Side-chain recognition between a nanobody and a DUF1330 protein

The surface covered by the nanobody was mostly helical, with basic side chains set among a proline, leucines and small polar residues. It belonged to a DUF1330 domain-containing protein from Cytophagales, and the sequence used may represent a single domain of that protein. All structures here were modeled, so every effect on binding is a prediction and not a measurement.

Target sequence: MPPTQVYYTLLVYIREGQESIYQDYENKVLPLLPKYKGKLELRLKNSITSPNHPDEIHVVSFPTIADFEAYRNDPKRLSLARLFEASVAKAVLIQGIKVDSESSG

Starting nanobody: QVQLQESGGGVVGPGGSLRLACAFSGRTARKSVIAWFRQTPGEERDFVAAISSDGGITSYGDFVEGRFTITRDNAKNTVNLQMNFLKPEDTADYYCAAFRRVSDDKLDDYWGQGTQVTVSS

Predicted starting complex, target first:
């Protein structure tokens, strides 16, 4: 059974002046990923400031949707949600699967 | 509505123990994550510990280093924080809070009034 991992892409728009709070939140929450078999596949910071573009882009993967939901409801993560709310103006979450762009043969 | 009442704070010497209690009420609180935070004057609140609504999952702040234990008794509507081997840097106001996800993008939180813990050197 090849693992069909679920991928989540988060587009983060940080509130003006709130970068340090956002980083504090992520420093506390991202380390929780392995507890739920999650993996941070990619974390990008936008190198060009634009109000129409996200400030950070995260790609995370989990073996199942249930694992992702458990991560979202982790008691530490939930108790820190106000840091996210104070620092993030908008977030877009996209669920997907990885598409193999290279054929084996 | 959710009501939270902390108790058990006080003054203790270094290496001592205290047991904080958070009495909660309301159906929403029984379905909520309960957490403890602490705050010293002039600083932001710092995460101490959290426990899931059914008590099955716990999390602790790094500074806890195994010294504190959070437990939950839904029959008595209480969450307890057993604090052992207390250090002067544990001196703070300790707050109980409840957190409940209402929808995919909405979370409610409720806070108690706090209880003071002082570890005198």
């Amino acid at each position: 059974m090849p693992p069909t991992q679920v991928y989540y892409t988060l587009l983060v728009y940080i509130r003006e002046g709130q970068e340090s709070i956002y980083q504090d939140y992520e420093n506390k929450v991202l380390p929780l990923l392995p507890k739920y078999k999650g993996k941070l596949e990619l974390r990008l910071k936008n190198s060009i400031t634009s109000p129409n573009h996200p400030d950070e882009i995260h790609v995370v993967s989990f073996p199942t949707i249930a694992d992702f939901e458990a991560y979202r409801n982790d008691p530490k993560r939930l108790s820190l949600a106000r840091l996210f709310e104070a620092s993030v103006a908008k977030a877009v979450l996209i669920q997907g699967i990885k598409v193999d762009s290279e054929s084996s043969g | 509505q959710v009501q939270l009442q902390e108790s058990g704070g006080g003054v203790v010497g270094p290496g001592g123990s205290l047991r904080l209690a958070c009495a909660f009420s309301g159906r929403t609180a029984r379905k909520s994550v309960i957490a403890w935070f602490r705050q010293t004057p002039g600083e932001e609140r710092d995460f101490v510990a959290a426990i899931s609504s059914d008590g099955g999952i716990t999390s602790y702040g790094d500074f806890v280093e195994g010294r504190f234990t959070i437990t939950r008794d839904n029959a008595k509507n209480t969450v307890n924080l057993q604090m052992n081997f207390l250090k002067p840097e544990d001196t703070a106001d300790y707050y109980c809070a409840a957190f409940r996800r209402v929808s995919d993008d909405k979370l409610d939180d409720y806070w108690g009034q706090g209880t003071q813990v002082t570890v005198s050197s």

Residues are numbered sequentially along each chain, not by an antibody scheme. In the starting model, the nanobody's three binding loops (CDR1, CDR2 and CDR3) and part of its framework lay across the target from Arg72 to Arg82, with CDR2 also reaching target Lys35. Each variant was made from the parent sequence, meaning the best design up to that point, and compared with it. All replacements were in the nanobody.

1. Val33→Phe, in CDR1, was predicted to diminish binding sharply. The valine had rested against target Pro75, whereas the phenylalanine variant could not be placed reliably on the target. An aromatic ring was probably too bulky for the space beside the proline. Valine was retained.

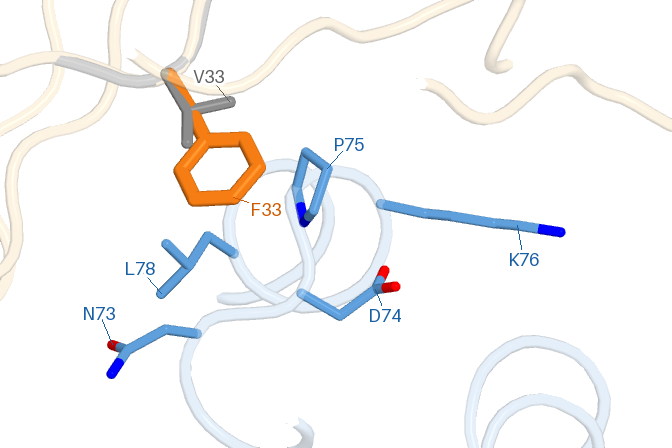
Val33→Phe overlaid on the parent's pose near target Asp74, Pro75 and Leu78, with the old side chain in gray, the new one in orange and target residues in blue. These views use one predicted model apiece and draw its polar contacts as dashes; a bond that most other predictions lack is treated as absent in the text.

2. Asp109→Ile, in CDR3, gave a large predicted loss. The aspartate had lain against target Arg82 and formed a salt bridge with it, and without it the model found no dependable binding arrangement. Isoleucine offers no charge to pair with an arginine, which suggested that this ion pair helped to anchor the loop. The parent sequence stood.

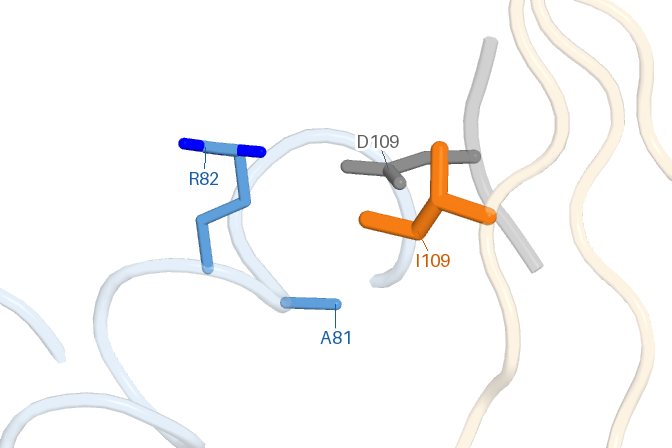
Asp109→Ile beside target Ala81 and Arg82.

3. With Ser52→Asn, in CDR2, predicted affinity rose. Both side chains only grazed target Pro75, so the contacts did not explain the gain. This variant became the parent sequence.

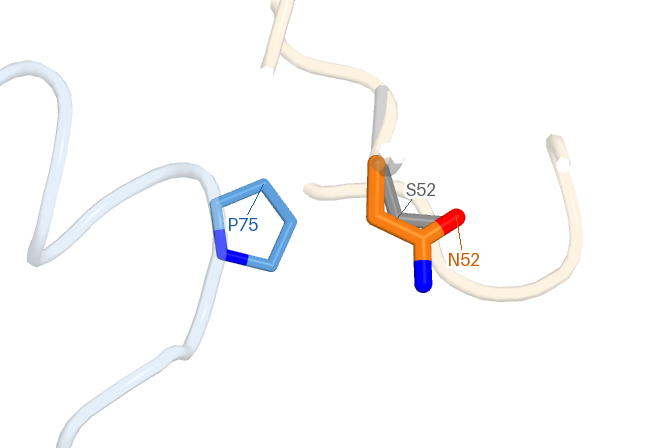
Ser52→Asn beside target Pro75.

4. Arg101→Val, in CDR3, was predicted to impair binding severely. The arginine had hydrogen-bonded to the backbone of target Arg72 and to target Asn73, despite lying near the positive charges of target Arg72 and Arg77. The valine variant yielded no trustworthy complex. A short hydrocarbon side chain can supply neither the reach nor the hydrogen bonds of arginine, and these apparently outweighed any repulsion. Arginine stayed.

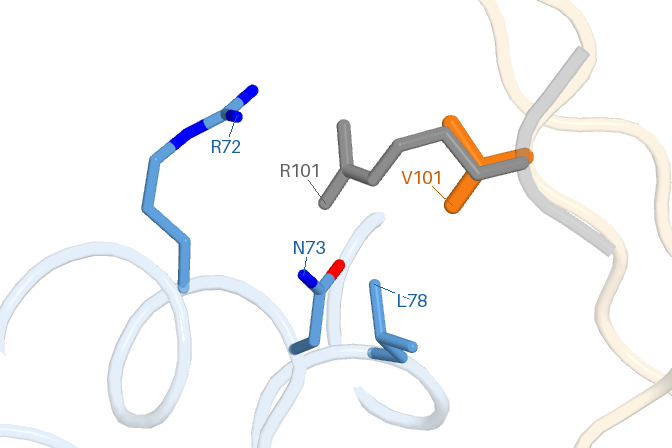
Arg101→Val overlaid on the parent's pose near target Arg72, Asn73 and Leu78.

5. A variant combining Val33→Ala in CDR1 with Ile57→Lys in CDR2 was predicted to bind worse. Alanine still met target Pro75, but the lysine left the proline, where isoleucine had rested, and lay against target Tyr36. In CDR3, Arg101 gained contact with target Leu78, and Asp104 formed a salt bridge with target Arg72. Thinner nonpolar cover over the proline may have outweighed these additions, although the loss could not be assigned to either replacement. Neither was kept.

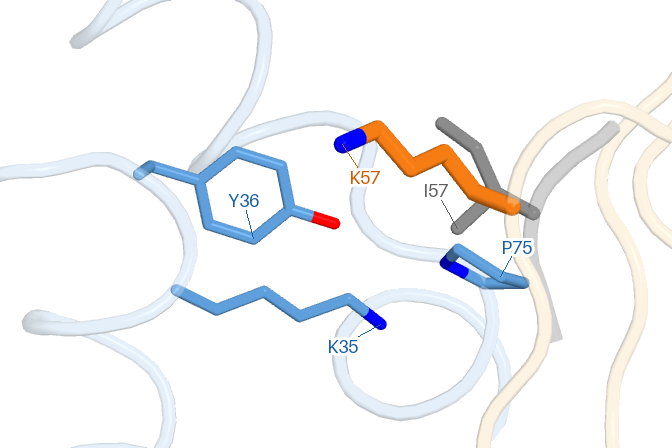
Ile57→Lys with target Lys35, Tyr36 and Pro75.

6. Val33→Leu together with Ile57→Asp produced a large predicted loss. Both original residues had lain against target Pro75; the leucine now only brushed it, and the aspartate found no lasting partner. The nanobody settled in a different position, with framework Phe47 on the proline and framework Glu44 in a salt bridge with target Lys28. Its Thr58 and Ser59 lost their hydrogen bonds to target Lys35, and its Phe37 left target Leu80. The new contacts evidently did not make up for the old ones, and the pair was discarded.

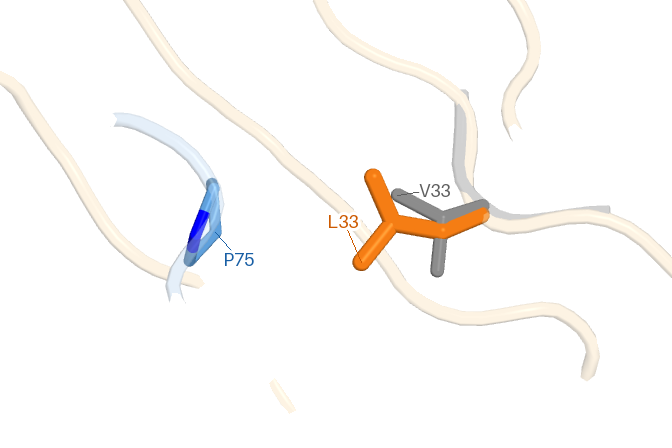
Val33→Leu near target Pro75, with the parent nanobody overlaid on the variant's pose.

7. Asn52→Ser combined with Arg101→Phe was predicted to bind far worse. No reliable complex emerged. The asparagine had scarcely met target Pro75, whereas the arginine had hydrogen-bonded to target Asn73 and the backbone of target Arg72. A phenyl ring cannot make those bonds, so position 101 was the likelier cause, in keeping with variant 4, but this pair did not separate the two effects. The parent sequence was unchanged.

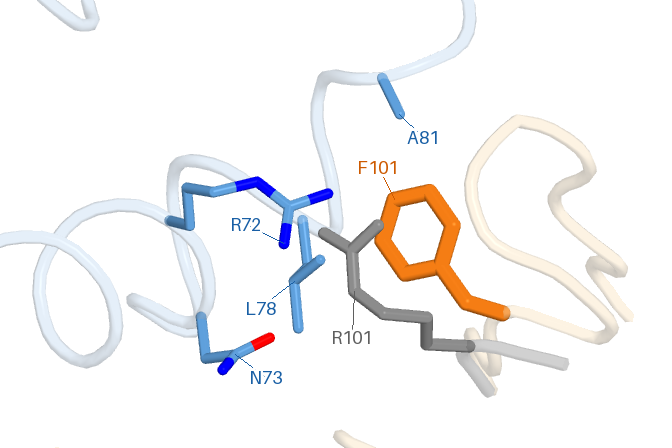
Arg101→Phe overlaid on the parent's pose near target Arg72, Asn73, Leu78 and Ala81.

8. Val33→Leu alone lowered predicted affinity. The leucine lay against target Leu78 instead of Pro75, and the nanobody again changed position. Its Phe37 and Phe47 moved onto the proline and its Arg101 met target Arg72, while Ile57 left the proline, Phe37 left target Leu80, and the Thr58 backbone lost its hydrogen bond to target Lys35. One extra carbon seemed enough to disturb the fit, and valine was kept. The greater loss in variant 6 implied that Asp57 had added a cost of its own.

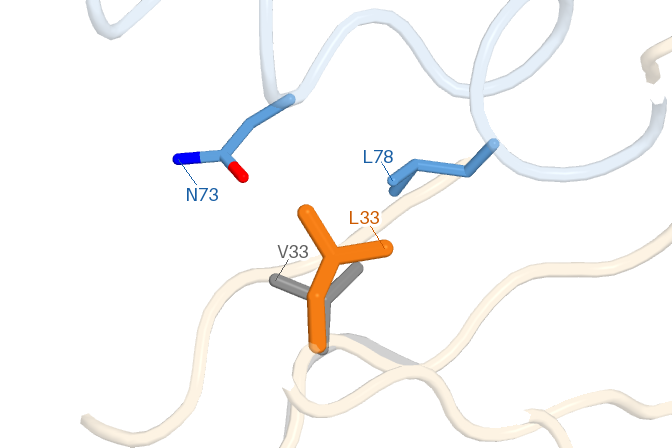
Val33→Leu near target Asn73 and Leu78, with the parent nanobody overlaid on the variant's pose.

9. Phe99→Val, in CDR3, was predicted to improve binding. The phenylalanine had lain against target Ser79, whereas valine met target Leu78, a natural partner for a small aliphatic group. Further along the loop, Asp104 exchanged a backbone hydrogen bond to target Arg72 for a salt bridge, and Leu107 gained a backbone hydrogen bond to target Arg82. Framework Phe37 lost contact with target Leu80. Removing the ring may have let CDR3 sit more snugly on the helical surface. The variant became the parent sequence.

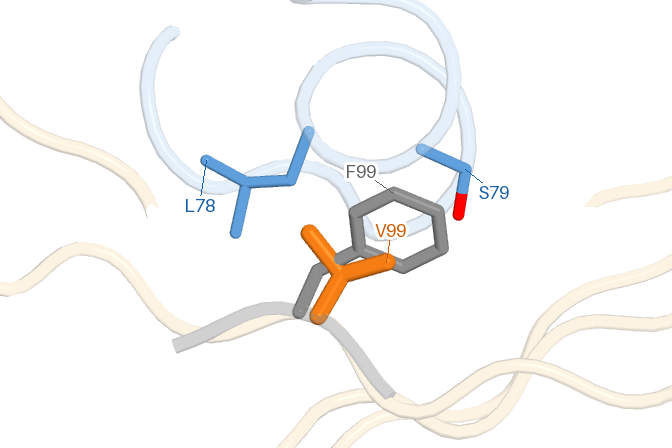
Phe99→Val with target Leu78 and Ser79.

10. Predicted affinity fell steeply with Arg101→Gln. In this parent, the arginine hydrogen-bonded to the backbone of target Arg72 and lay along target Leu78; glutamine kept only a glancing contact with the leucine. Nanobody Val33 gained contact with that leucine, but Phe47 left target Ser79 and Leu107 lost its hydrogen bond to target Arg82. Even a polar residue that removed the clash of like charges was no substitute, probably because it lacked arginine's length and guanidinium group. Arginine was retained.

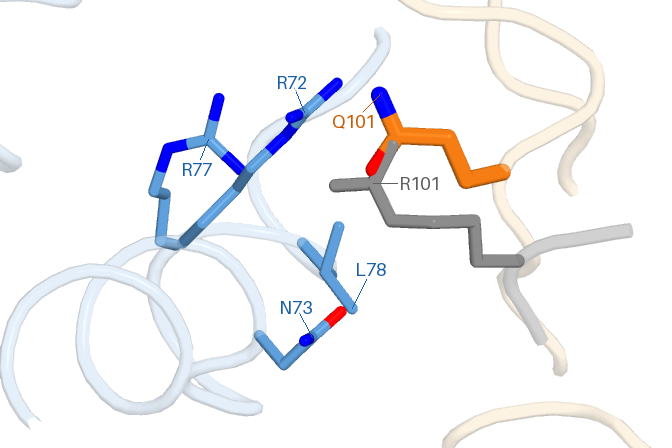
Arg101→Gln with target Arg72, Asn73, Arg77 and Leu78.

11. Ile57→Asp on its own gave a predicted loss. The aspartate kept contact with target Pro75 and added a salt bridge to target Lys35 and a hydrogen bond to target Tyr36, but it also came close to the negative charge of target Asp74. That repulsion, along with the cost of stripping water from a carboxylate, may have made it a poorer cover for the proline than isoleucine. The replacement was dropped.

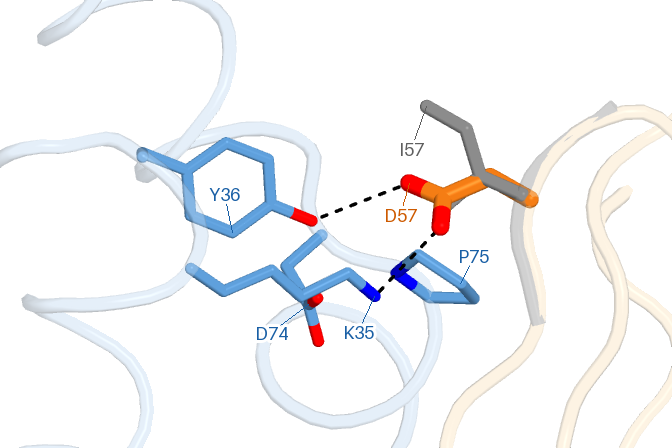
Ile57→Asp with target Lys35, Tyr36, Asp74 and Pro75.

12. Val33→Leu, now in the parent carrying Val99, was predicted to diminish binding greatly. Leucine extended from target Pro75, the valine's partner, to target Leu78, while nanobody Val99 lost its contact with Leu78. Framework Asp62 gained a salt bridge to target Lys76. The longer side chain appeared to crowd its CDR3 neighbor away from the target, and Val33 remained.

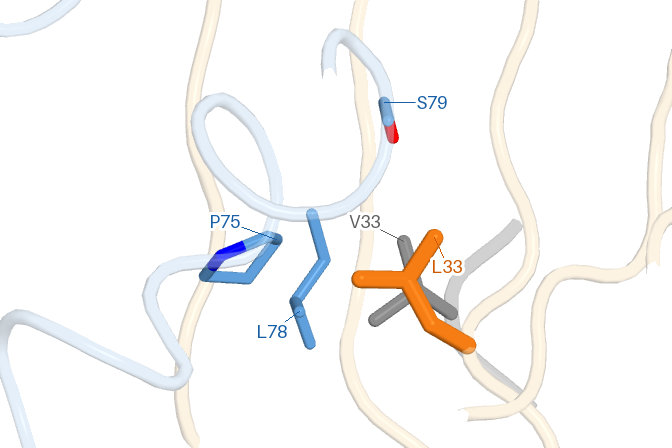
Val33→Leu with target Pro75, Leu78 and Ser79.

13. Gly56→Thr together with Ser59→Gly, both in CDR2, was predicted to boost binding. Position 56 had no persistent target contact before or after. Ser59 had hydrogen-bonded to target Lys35 and Asp74 and lain against target Lys76, which the glycine only skimmed. In exchange, the backbone of framework Tyr60 hydrogen-bonded to Lys76, framework Asp62 formed a salt bridge with it, and Asp104 regained its backbone hydrogen bond to target Arg72. Removing the serine side chain may have given the lysine better access to the framework, but neither replacement was tested alone. Both entered the parent sequence.

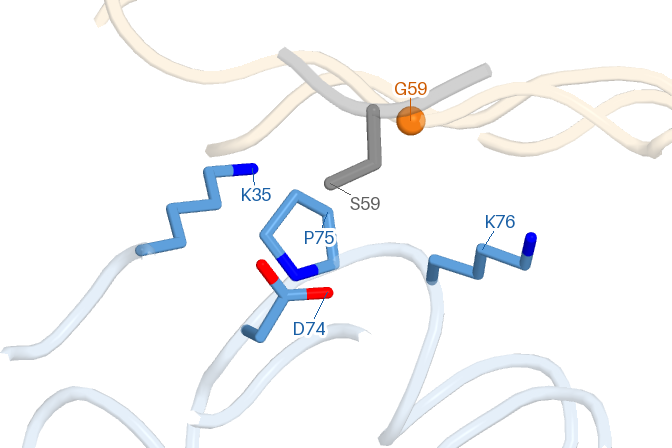
Ser59→Gly with target Lys35, Asp74, Pro75 and Lys76.

14. Val33→Met brought a large predicted loss. Where valine had met target Pro75, methionine spread over target Leu78 and Ser79 as well, and nanobody Val99 again lost its hold on Leu78. As with leucine and phenylalanine, the added bulk seemed to exceed the available room, even though this side chain was flexible. Valine was kept.

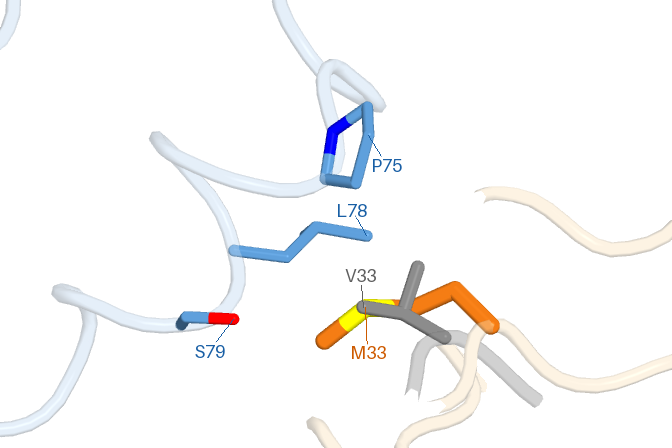
Val33→Met with target Pro75, Leu78 and Ser79.

15. Ala35→Gln, at the end of CDR1, was predicted to impair binding heavily. The alanine had made only light contact with target Ser79, and the glutamine variant could not be docked with any certainty. The light contact probably did not signify free space, and a longer polar side chain may have wedged the two surfaces apart. Alanine stayed.

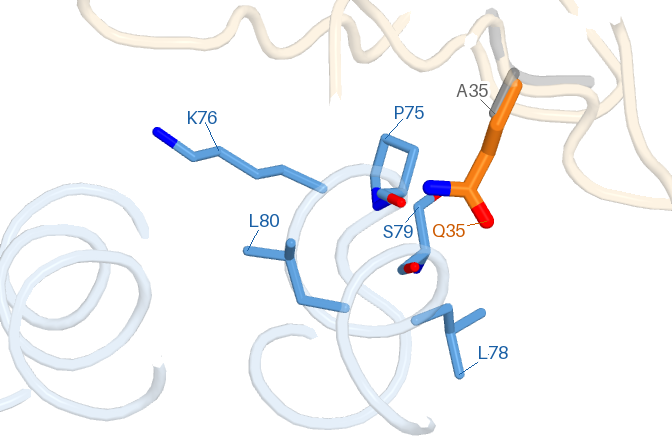
Ala35→Gln overlaid on the parent's pose near target Leu78, Ser79 and Leu80.

16. The Ile57→Ser variant was predicted to bind much worse. Serine still touched target Pro75 and added a hydrogen bond to target Lys35, but the nanobody was repositioned. Its Phe37 left target Ser79, its Phe47 exchanged target Lys76 and Leu80 for Leu78, and its Val33 met target Asn73. As with aspartate, a new polar bond apparently could not replace the nonpolar bulk of isoleucine, which was retained.

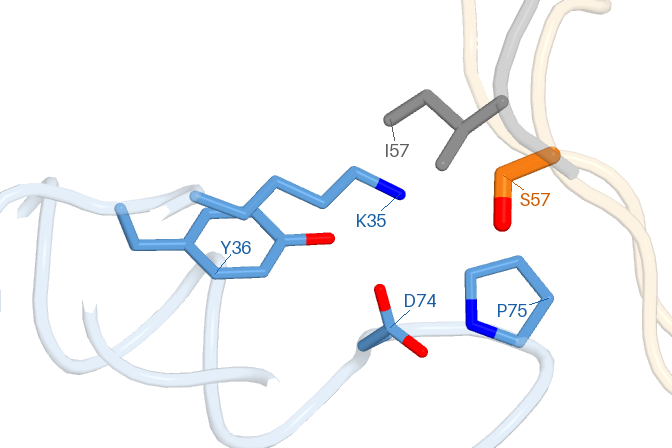
Ile57→Ser with target Lys35, Tyr36, Asp74 and Pro75.

17. With Gly59→Glu, predicted affinity dropped sharply. The glycine had lain just within reach of target Lys76, and the glutamate variant gave no credible complex. Although the nearby target lysines might seem to invite an acid, this position had accommodated only serine and glycine. Glutamate was probably too large, and may also have been repelled by target Asp74. Glycine remained.

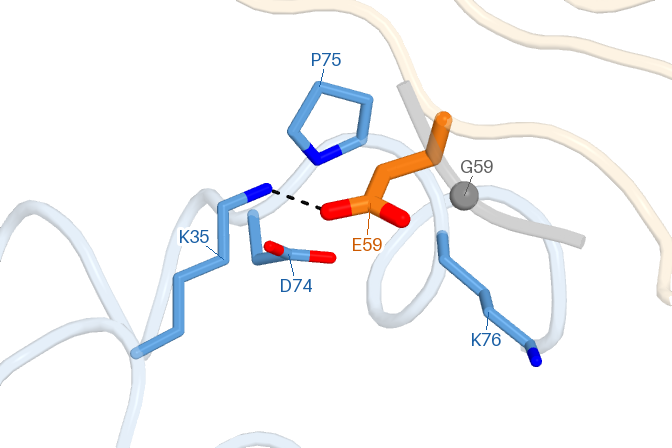
Gly59→Glu with target Lys35, Asp74, Pro75 and Lys76.

18. Asn52→Ser left predicted binding essentially unchanged. Either residue made only marginal contact with target Pro75. The advantage of asparagine in variant 3 was therefore not evident in this later background, and the result lent some support to Phe101 as the main liability in variant 7. The parent sequence kept asparagine.

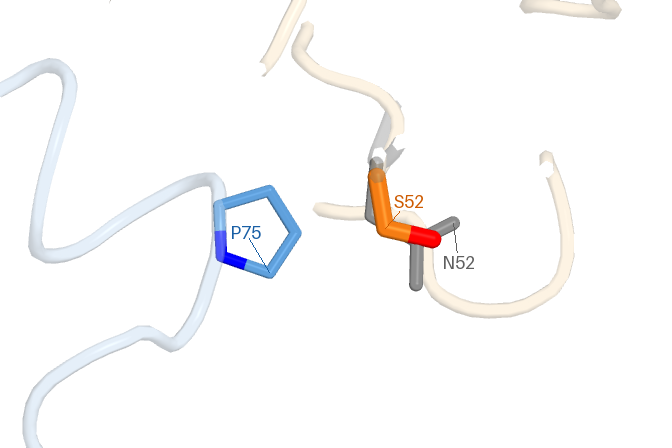
Asn52→Ser beside target Pro75.

19. Ala50→Pro with Ile57→Leu, both in CDR2, led to a large predicted loss. Both original residues had rested on target Pro75, and the variant had no well-defined position on the target. Proline restricts the backbone and removes an amide hydrogen, while leucine branches differently from isoleucine. Either could have spoiled the fit, and neither was adopted.

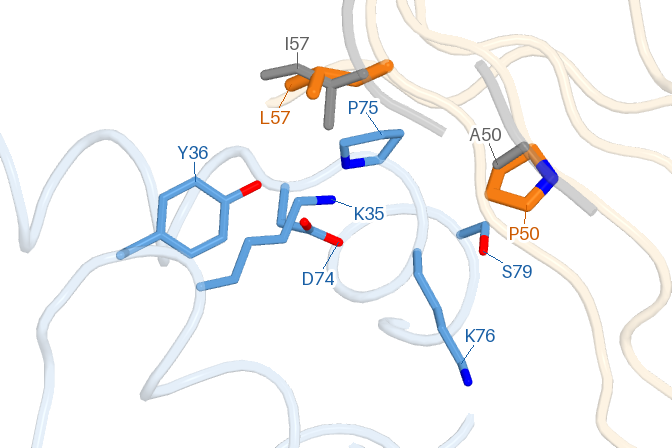
Ala50→Pro and Ile57→Leu with target Lys35, Tyr36, Pro75 and Lys76.

The best design overall was variant 13, which carried Ser52→Asn, Gly56→Thr, Ser59→Gly and Phe99→Val. It was predicted to bind far better than the starting nanobody, and its interface was modeled with confidence.

Final nanobody: QVQLQESGGGVVGPGGSLRLACAFSGRTARKSVIAWFRQTPGEERDFVAAINSDGTITGYGDFVEGRFTITRDNAKNTVNLQMNFLKPEDTADYYCAAVRRVSDDKLDDYWGQGTQVTVSS

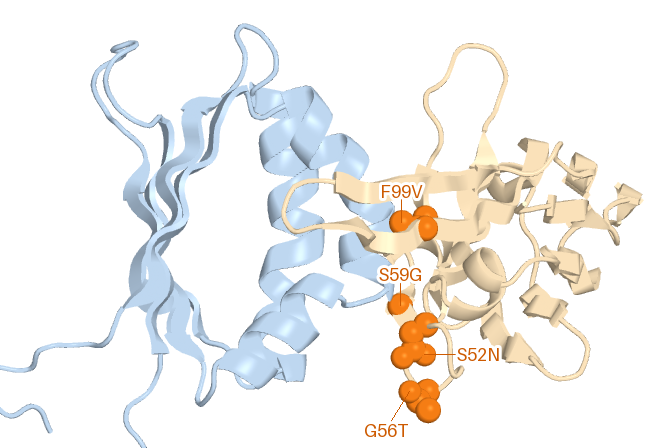
The final complex, with the target in pale blue, the nanobody in pale orange and the side chains that differ from the start as orange spheres.

The predictions favored a close, nonpolar fit around target Pro75, supplied by nanobody Val33, Ala50 and Ile57. Next to this, nanobody Val99 and Leu107 covered target Leu78, with valine preferred to phenylalanine at position 99. Framework Phe37 and Phe47 lay against target Ser79, the latter also meeting target Lys76 and Leu80, although neither was varied.

Around these contacts, the favored design answered the target's basic residues with acids and backbone hydrogen bonds. Nanobody Asp109 paired with target Arg82, Asp104 with target Arg72 and Asp62 with target Lys76; of these, only Asp109 was tested by replacement. The backbones of nanobody Thr58, Tyr60 and Leu107 bonded to target Lys35, Lys76 and Arg82, respectively. Charge alone was an incomplete guide, since arginine was strongly favored at nanobody position 101, where it reached the backbone of target Arg72 despite the positive surroundings.

The predictions argued against side chains larger than valine at nanobody position 33, long polar side chains at 35 and 59, polar or charged substitutes for Ile57, and removal of Arg101 or Asp109. On this surface they favored compact side chains that preserved the seating of the whole nanobody over replacements that merely added contacts of their own.